Engineer: The target is a Peptidase S24/S26A/S26B/S26C domain-containing protein.

Target sequence: MRVQYLGPALPEFLPQSIELDANLLSPMRYLVEVHDEAGVEGDVIEGDLLVVDESRPIQHDDLVIVQSEDALRVFRCHRMGGRLLLIPTVRPSESVFASAAECRGVVVHRARLAIS

Starting binder: DRFREGALRIVDEHLAGLPPRLRRQLARIHRALLKYLIEQGYPERELIEKAEAELRRIARRIGPSYSRADRVALARALQDIFDEYRARLERR

Backbone model:
Amino acid sequence: MRVQYLGPALPEFLPQSIELDANLLSPMRYLVEVHDEAGVEGDVIEGDLLVVDESRPIQHDDLVIVQSEDALRVFRCHRMGGRLLLIPTVRPSESVFASAAECRGVVVHRARLAIS
Amino acid sequence: DRFREGALRIVDEHLAGLPPRLRRQLARIHRALLKYLIEQGYPERELIEKAEAELRRIARRIGPSYSRADRVALARALQDIFDEYRARLERR
Repeated sequence: MRVQYLGPALPEFLPQSIELDANLLSPMRYLVEVHDEAGVEGDVIEGDLLVVDESRPIQHDDLVIVQSEDALRVFRCHRMGGRLLLIPTVRPSESVFASAAECRGVVVHRARLAIS
Repeated sequence: DRFREGALRIVDEHLAGLPPRLRRQLARIHRALLKYLIEQGYPERELIEKAEAELRRIARRIGPSYSRADRVALARALQDIFDEYRARLERR
């Protein structure tokens, strides 16, 4: 599931119809929008706004942003001993093991538009 | 305000050789970041250090949308921008 980088977690980069608590906003955080033509159901769907914190350690069951060749993608992280398994939010059979160098932060908040 | 305008001018000068979409994206982000940091009341030297750290993090986040050559050029441009900021502060 691809995400589109919107900018740092500052008010200027929020979609107009979304308001976030000021304590979620920080230059240490950034905003992405879920941009996946197939993802319309589940924990994360197309159009969701994700607040991402790059300074937070990755833990079991976190949603994480990972840099691939030409895109940022969101995965659910599953801790297996000392390793992290990245589980696609819509296609679990395509799970991969993570390198810390590929991770670009942990999702700390999700906002979903009720009206489009 | 004089610091903000000077900082924006320095960025515009050093990003001129990058793809227009990348240049516009970074200029918008830099303007917003400076506004936030100035409103927090940081001294100029600390503000420059925080802006540099954040712009380098941002460059990593947007890098997947751009070629390797453009990412290298961006990294060089950021180094030059912040070297110029520090040089100007030391002359004061």

Analyst: All structures and binding changes here are computed predictions, not measurements.

Engineer: The first mutant is Q25R/L33P/K35R/R61Y. Binder Q25 and L33 graze the target, K35 pairs with target E12, and R61 meets target Y5, Y30 and E54. What happens?

Analyst: Predicted binding is weaker, so the start remains the working design. No reliable pose emerges. Proline may disrupt helix 2, but its effect isn't isolated.

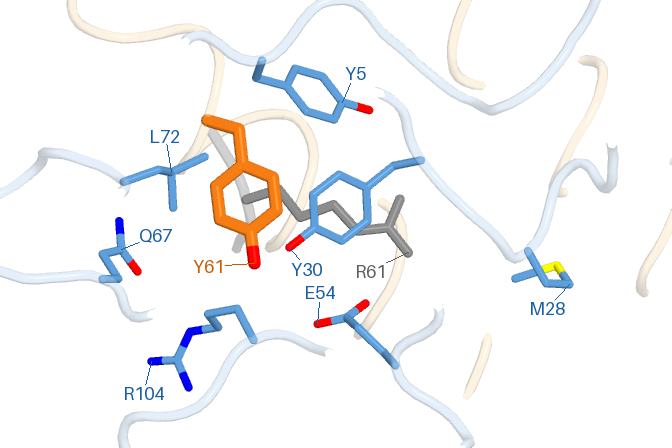
R61Y near target Y5, Y30 and E54, with the old side chain gray, the new one orange and target residues blue. Dashes in these pictures mark polar contacts in a single prediction; the text goes by what most predictions agree on, which may be fewer bonds.

Engineer: What about Y36W/I58A? Y36 in helix 2 rests on target L10 and P27, and I58 in helix 3 on target Y5.

Analyst: It scores above the start and becomes the working design. W36 keeps both partners, A58 only brushes Y5, and the binder's R60 backbone gains a hydrogen bond to target Q67. A broader ring, less crowding at 58, or both could be responsible.

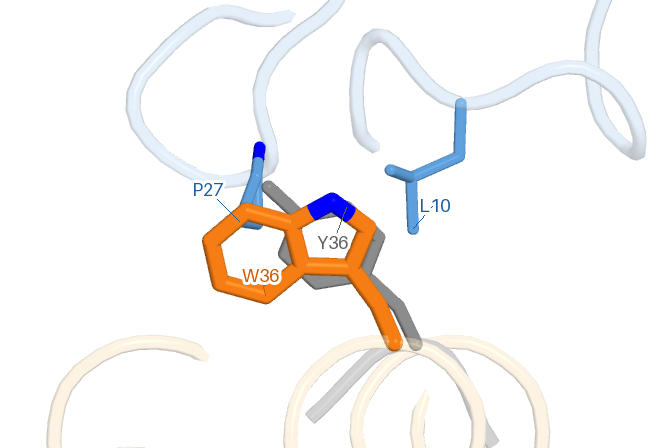
Y36W beside target L10 and P27.

Engineer: And R61L alone? This helix 3 arginine lies against target Y5 and Y30 and forms a salt bridge with target E54.

Analyst: Predicted binding is stronger, and we keep it. Leucine contacts target Y5, Y30, L72 and R104, a largely nonpolar patch that probably suits it better. Binder R57 takes over the salt bridge and bonds to the target's M28 backbone, while A58 settles against Y5.

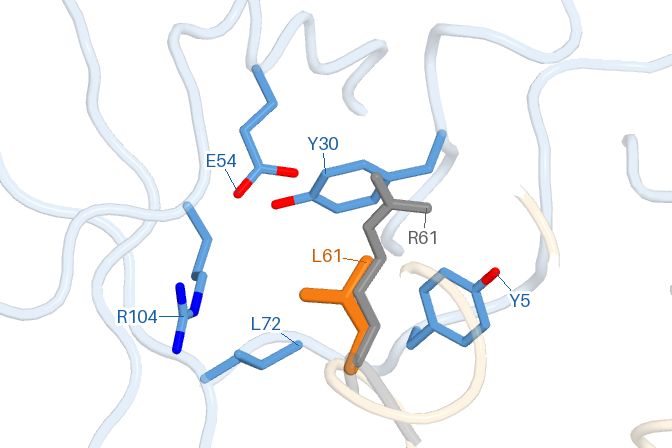
R61L among target Y5, Y30, L72 and R104.

Engineer: Take D1N/R28K/L55M/I62L. R28 touches target F13 and hydrogen-bonds to the E12 backbone, I62 meets target Y5, and the others have no stable target partners.

Analyst: The predicted effect is positive, so all four carry forward. K28 and L62 preserve those contacts, binder A32 adds target E12, and binder R71 pairs with target E69. No single mutation can be credited.

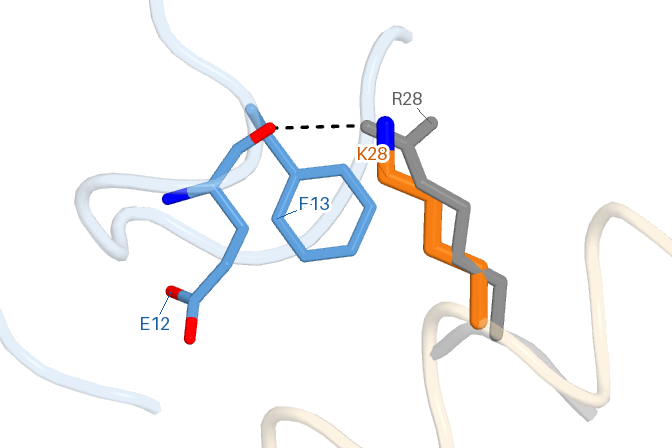
R28K beside target E12 and F13.

Engineer: Does R88L matter? That helix 4 arginine has no lasting target contact.

Analyst: It is predicted to be neutral and isn't kept. Leucine doesn't engage the target either. Binder K35 loses its salt bridge to target E12, suggesting that pair contributes little.

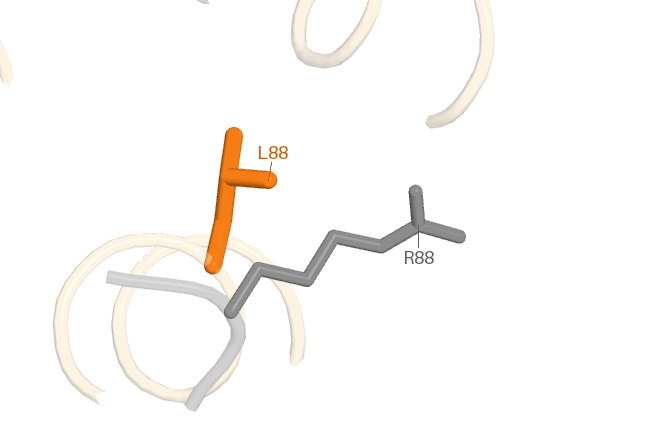
R88L, with no target residue close enough to draw.

Engineer: How about A32M, where the helix 2 alanine sits against target E12 and F13?

Analyst: Predicted binding is about the same, so alanine stays. Methionine keeps both partners, apparently with room to spare. Binder K50 gains target M28, while R71 loses its salt bridge.

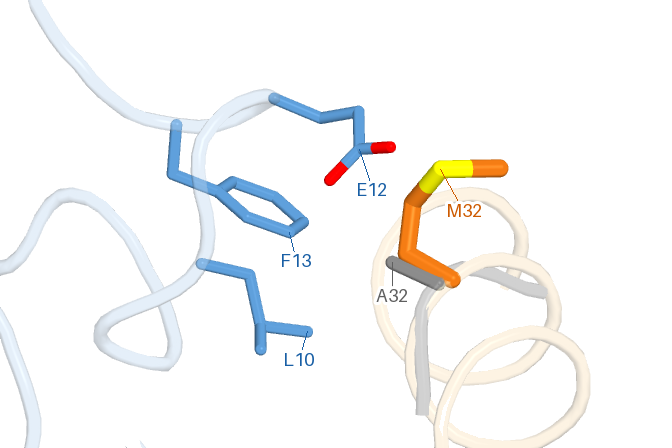
A32M near target L10, E12 and F13.

Engineer: L61 contacts target Y5, Y30, L72 and R104. What does L61F do?

Analyst: It scores level with the working design, which keeps leucine. The ring adds target Q67, but binder P64 loses target Q67 and A71, and R71's salt bridge goes. Gains and losses may cancel.

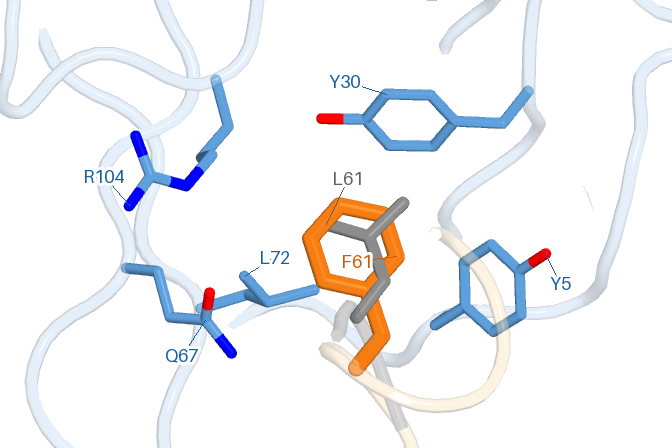
L61F among target Y5, Y30, Q67, L72 and R104.

Engineer: Consider R21E/I29M/L61E/P64I. R21 has no steady target partner, I29 touches target P8 and F13, L61 fills that nonpolar patch, and P64 meets target Q67, D70 and A71.

Analyst: Predicted binding is far weaker, and none is kept. There is no trustworthy pose to interpret. A carboxylate in the nonpolar patch is one plausible cause.

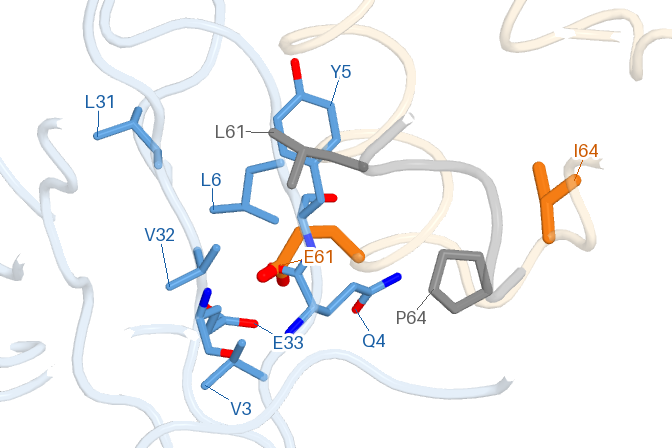
L61E/P64I laid onto the earlier design's pose, with target Y5, L6, L31 and E33.

Engineer: And H14N/A58V? H14 in helix 1 makes no regular target contact, while A58 rests on target Y5.

Analyst: The pair is expected to hurt and is dropped. Valine only grazes Y5, and binder A32 and K35 lose target E12. A branched side chain may fit poorly at 58, though H14N could contribute.

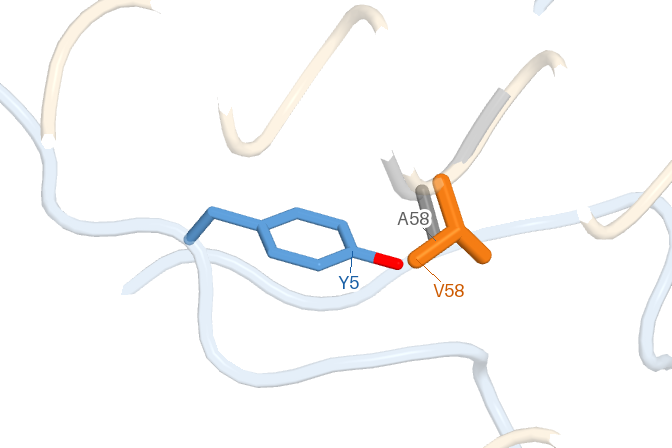
A58V beside target Y5.

Engineer: What of R57L? This helix 3 arginine touches target M28, bonds to its backbone and pairs with target E54.

Analyst: It is predicted to be deleterious, so arginine stays. Leucine touches target E54 but can supply neither the hydrogen bond nor the charge, which likely explains the loss.

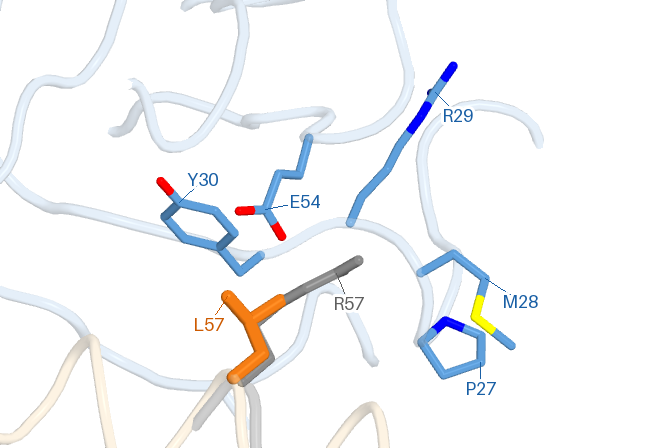
R57L near target M28, Y30 and E54.

Engineer: In A32L/L37A, both in helix 2, A32 meets target E12 and F13, and L37 has no stable target contact. How does it fare?

Analyst: It scores below the working design and is set aside. L32 keeps its partners, but binder K28 loses its hydrogen bond and binder E54 leaves target P27. Perhaps L37 supports the binder's own packing.

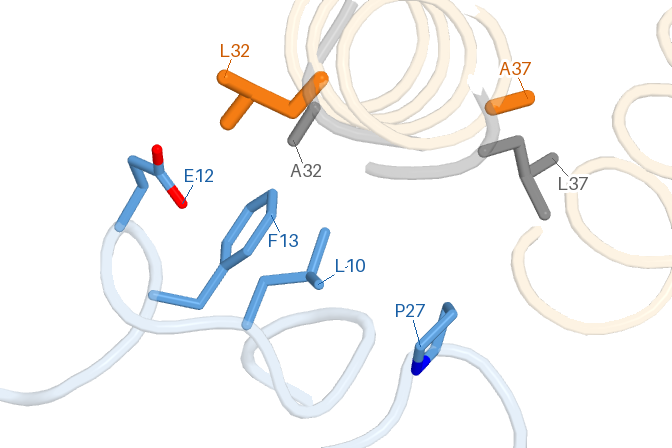
A32L/L37A near target L10, E12, F13 and P27.

Engineer: Next is K28I/I29L/L33S/R57Q. On the target, K28 contacts E12 and F13, I29 contacts P8 and F13, L33 contacts P8 and P27, and R57 holds M28 and E54.

Analyst: The predicted effect is strongly negative, so we discard it. I28 cannot bond to the target's E12 backbone, L29 adds target G7, and S33 hardly reaches the surface. Q57 hydrogen-bonds to target E54 without the salt bridge or backbone bond. Several losses probably add up.

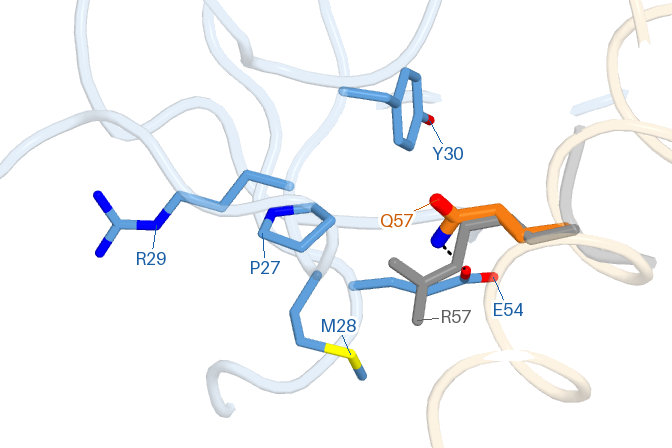
R57Q near target M28, Y30 and E54.

Engineer: What about A58Y alone, replacing the alanine against target Y5?

Analyst: Predicted binding is weaker, and alanine remains. Tyrosine instead reaches target P8 and bonds to the P27 backbone, while binder L33 and E54 lose those residues, respectively. Its bulk seems to displace its neighbours.

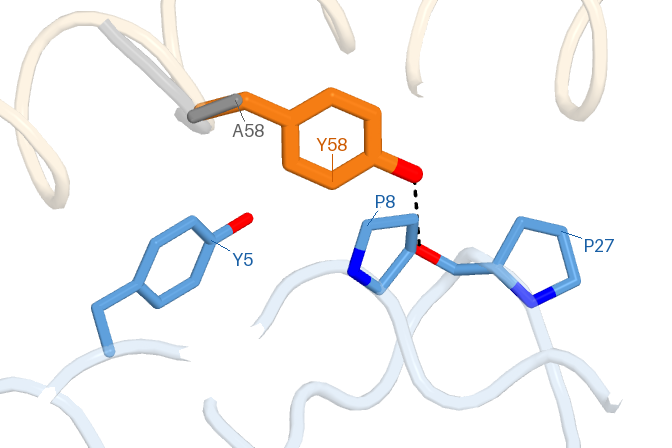
A58Y among target Y5, P8 and P27.

Engineer: And A32S/L37A/E54K/R57Y? Binder E54 lies on target P27 and M28. As before, A32 meets target E12 and F13, R57 holds target M28 and E54, and L37 has no steady partner.

Analyst: It scores far below the working design and isn't kept. S32 bonds to target E12, K54 pairs with target E54, and Y57 bonds to the target's R104 backbone. These apparently cannot replace arginine's interactions and the packing lost by binder L33 and W36.

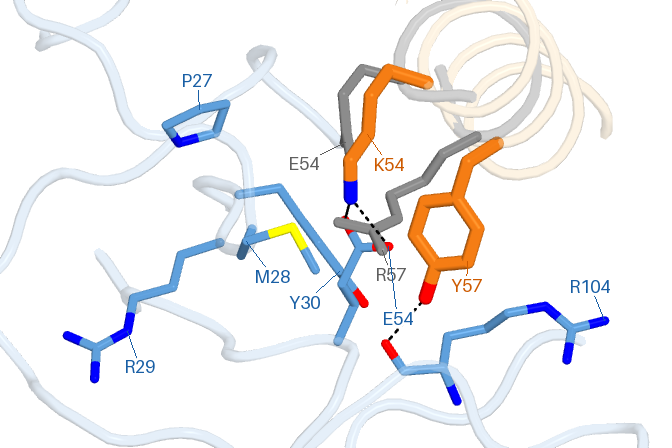
R57Y/E54K near target M28, Y30, E54 and R104.

Engineer: A58I/L61Y changes two residues touching target Y5, with L61 also on target Y30, L72 and R104. What follows?

Analyst: Predicted binding is much weaker, so both are dropped. Each still touches Y5, but Y61 loses R104, and binder K28 and R57 lose their bonds to the target backbone. Since phenylalanine is tolerated at 61, crowding at 58 or the added hydroxyl seems likelier than the ring itself.

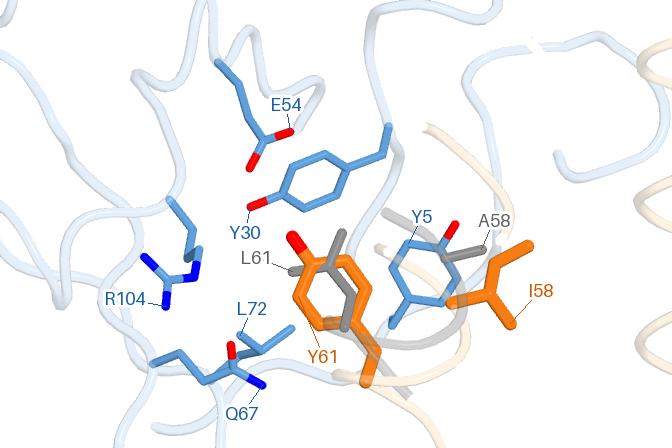
L61Y/A58I near target Y5, Y30, L72 and R104.

Engineer: How does E54V do? This binder glutamate in helix 3 rests on target P27 and M28.

Analyst: It is expected to help and joins the working design. Valine contacts target P8 and P27, whose rings probably prefer a nonpolar neighbour. Binder R57 adds a bond to the target's R29 backbone and packing against Y30 and E54, although binder K35 and R71 lose their salt bridges.

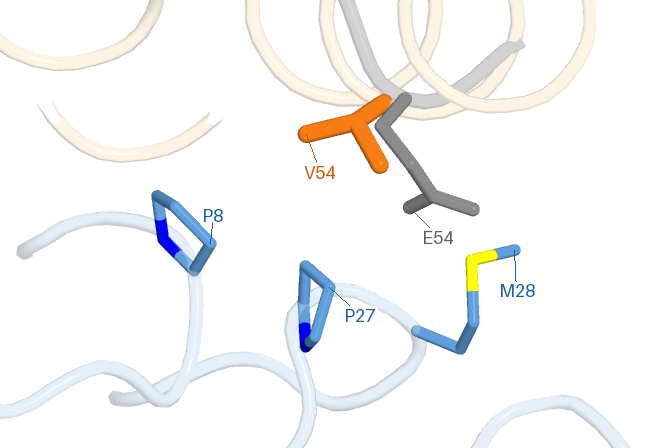
E54V beside target P8, P27 and M28.

Engineer: What about A32L by itself, at the alanine facing target E12 and F13?

Analyst: The predicted effect is neutral, and alanine stays. Leucine has the same partners. That points toward L37A in the earlier pair, though the background now differs.

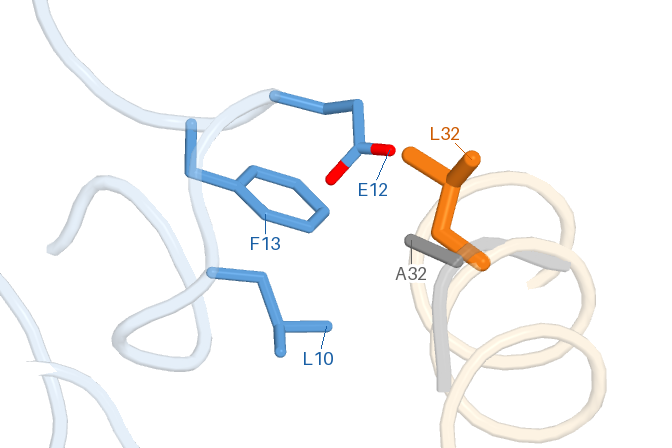
A32L near target L10, E12 and F13.

Engineer: And E5D/L37Y? Neither original residue consistently touches the target.

Analyst: Predicted binding is essentially unchanged, so neither is kept. Y37 reaches target P27 as binder L33 loses it, possibly an even trade.

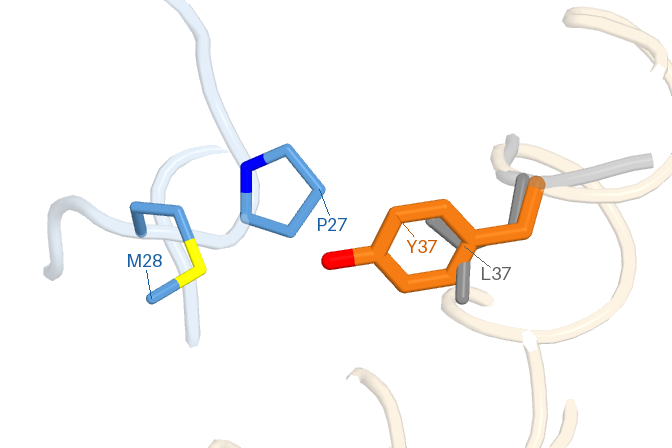
L37Y beside target P27 and M28.

Engineer: In K28R/K35F, K28 bonds to the target's E12 backbone and touches F13, while K35 only skims E12. Any difference?

Analyst: It scores about the same, leaving the working design unchanged. R28 keeps those contacts and adds a salt bridge to E12, while F35 finds no stable partner. The contacts don't explain why the extra bridge brings no gain.

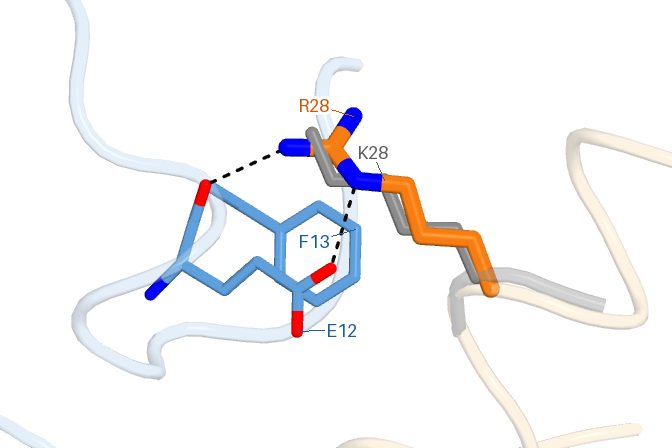
K28R beside target E12 and F13.

Engineer: Which design is best overall?

Analyst: The one carrying D1N/R28K/Y36W/E54V/L55M/I58A/R61L/I62L. It scores far above the start, with a confidently predicted interface.

Final sequence: NRFREGALRIVDEHLAGLPPRLRRQLAKIHRALLKWLIEQGYPERELIEKAEAVMRRAARLLGPSYSRADRVALARALQDIFDEYRARLERR

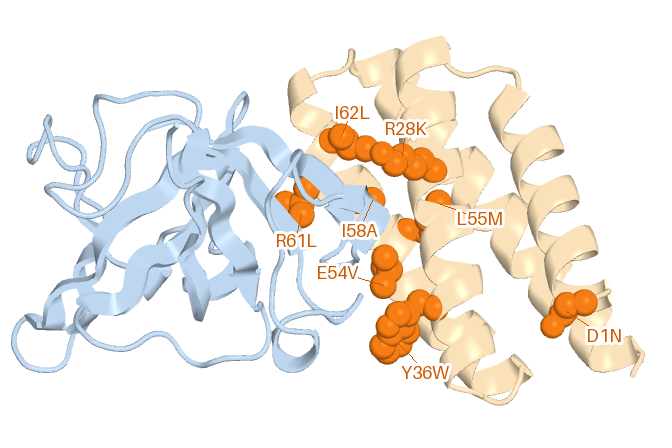
The final complex, with the target pale blue, the binder pale orange and side chains that differ from the start as orange spheres.

Engineer: What does this target want from a binder?

Analyst: The predictions favor nonpolar packing around an arginine anchor on helix 3. Single mutations support valine at 54 against target P8 and P27, leucine or phenylalanine at 61 against target Y5, Y30 and L72, and arginine at 57, bonding to the target backbone from P27 to R29. Position 58 does best small, as alanine beside target Y5.

On helix 2, binder I29, L33 and W36 cover target P8, L10, F13 and P27, though none is tested alone. Lysine or arginine at 28 reaches the target's E12 backbone, and position 32 tolerates larger nonpolar side chains.

The predictions argue against bulk at 58 and replacing R57. Combined mutants also cast doubt on proline or serine at 33, alanine at 37, and glutamate or tyrosine at 61. The salt bridges from binder K35 and R71 appear dispensable.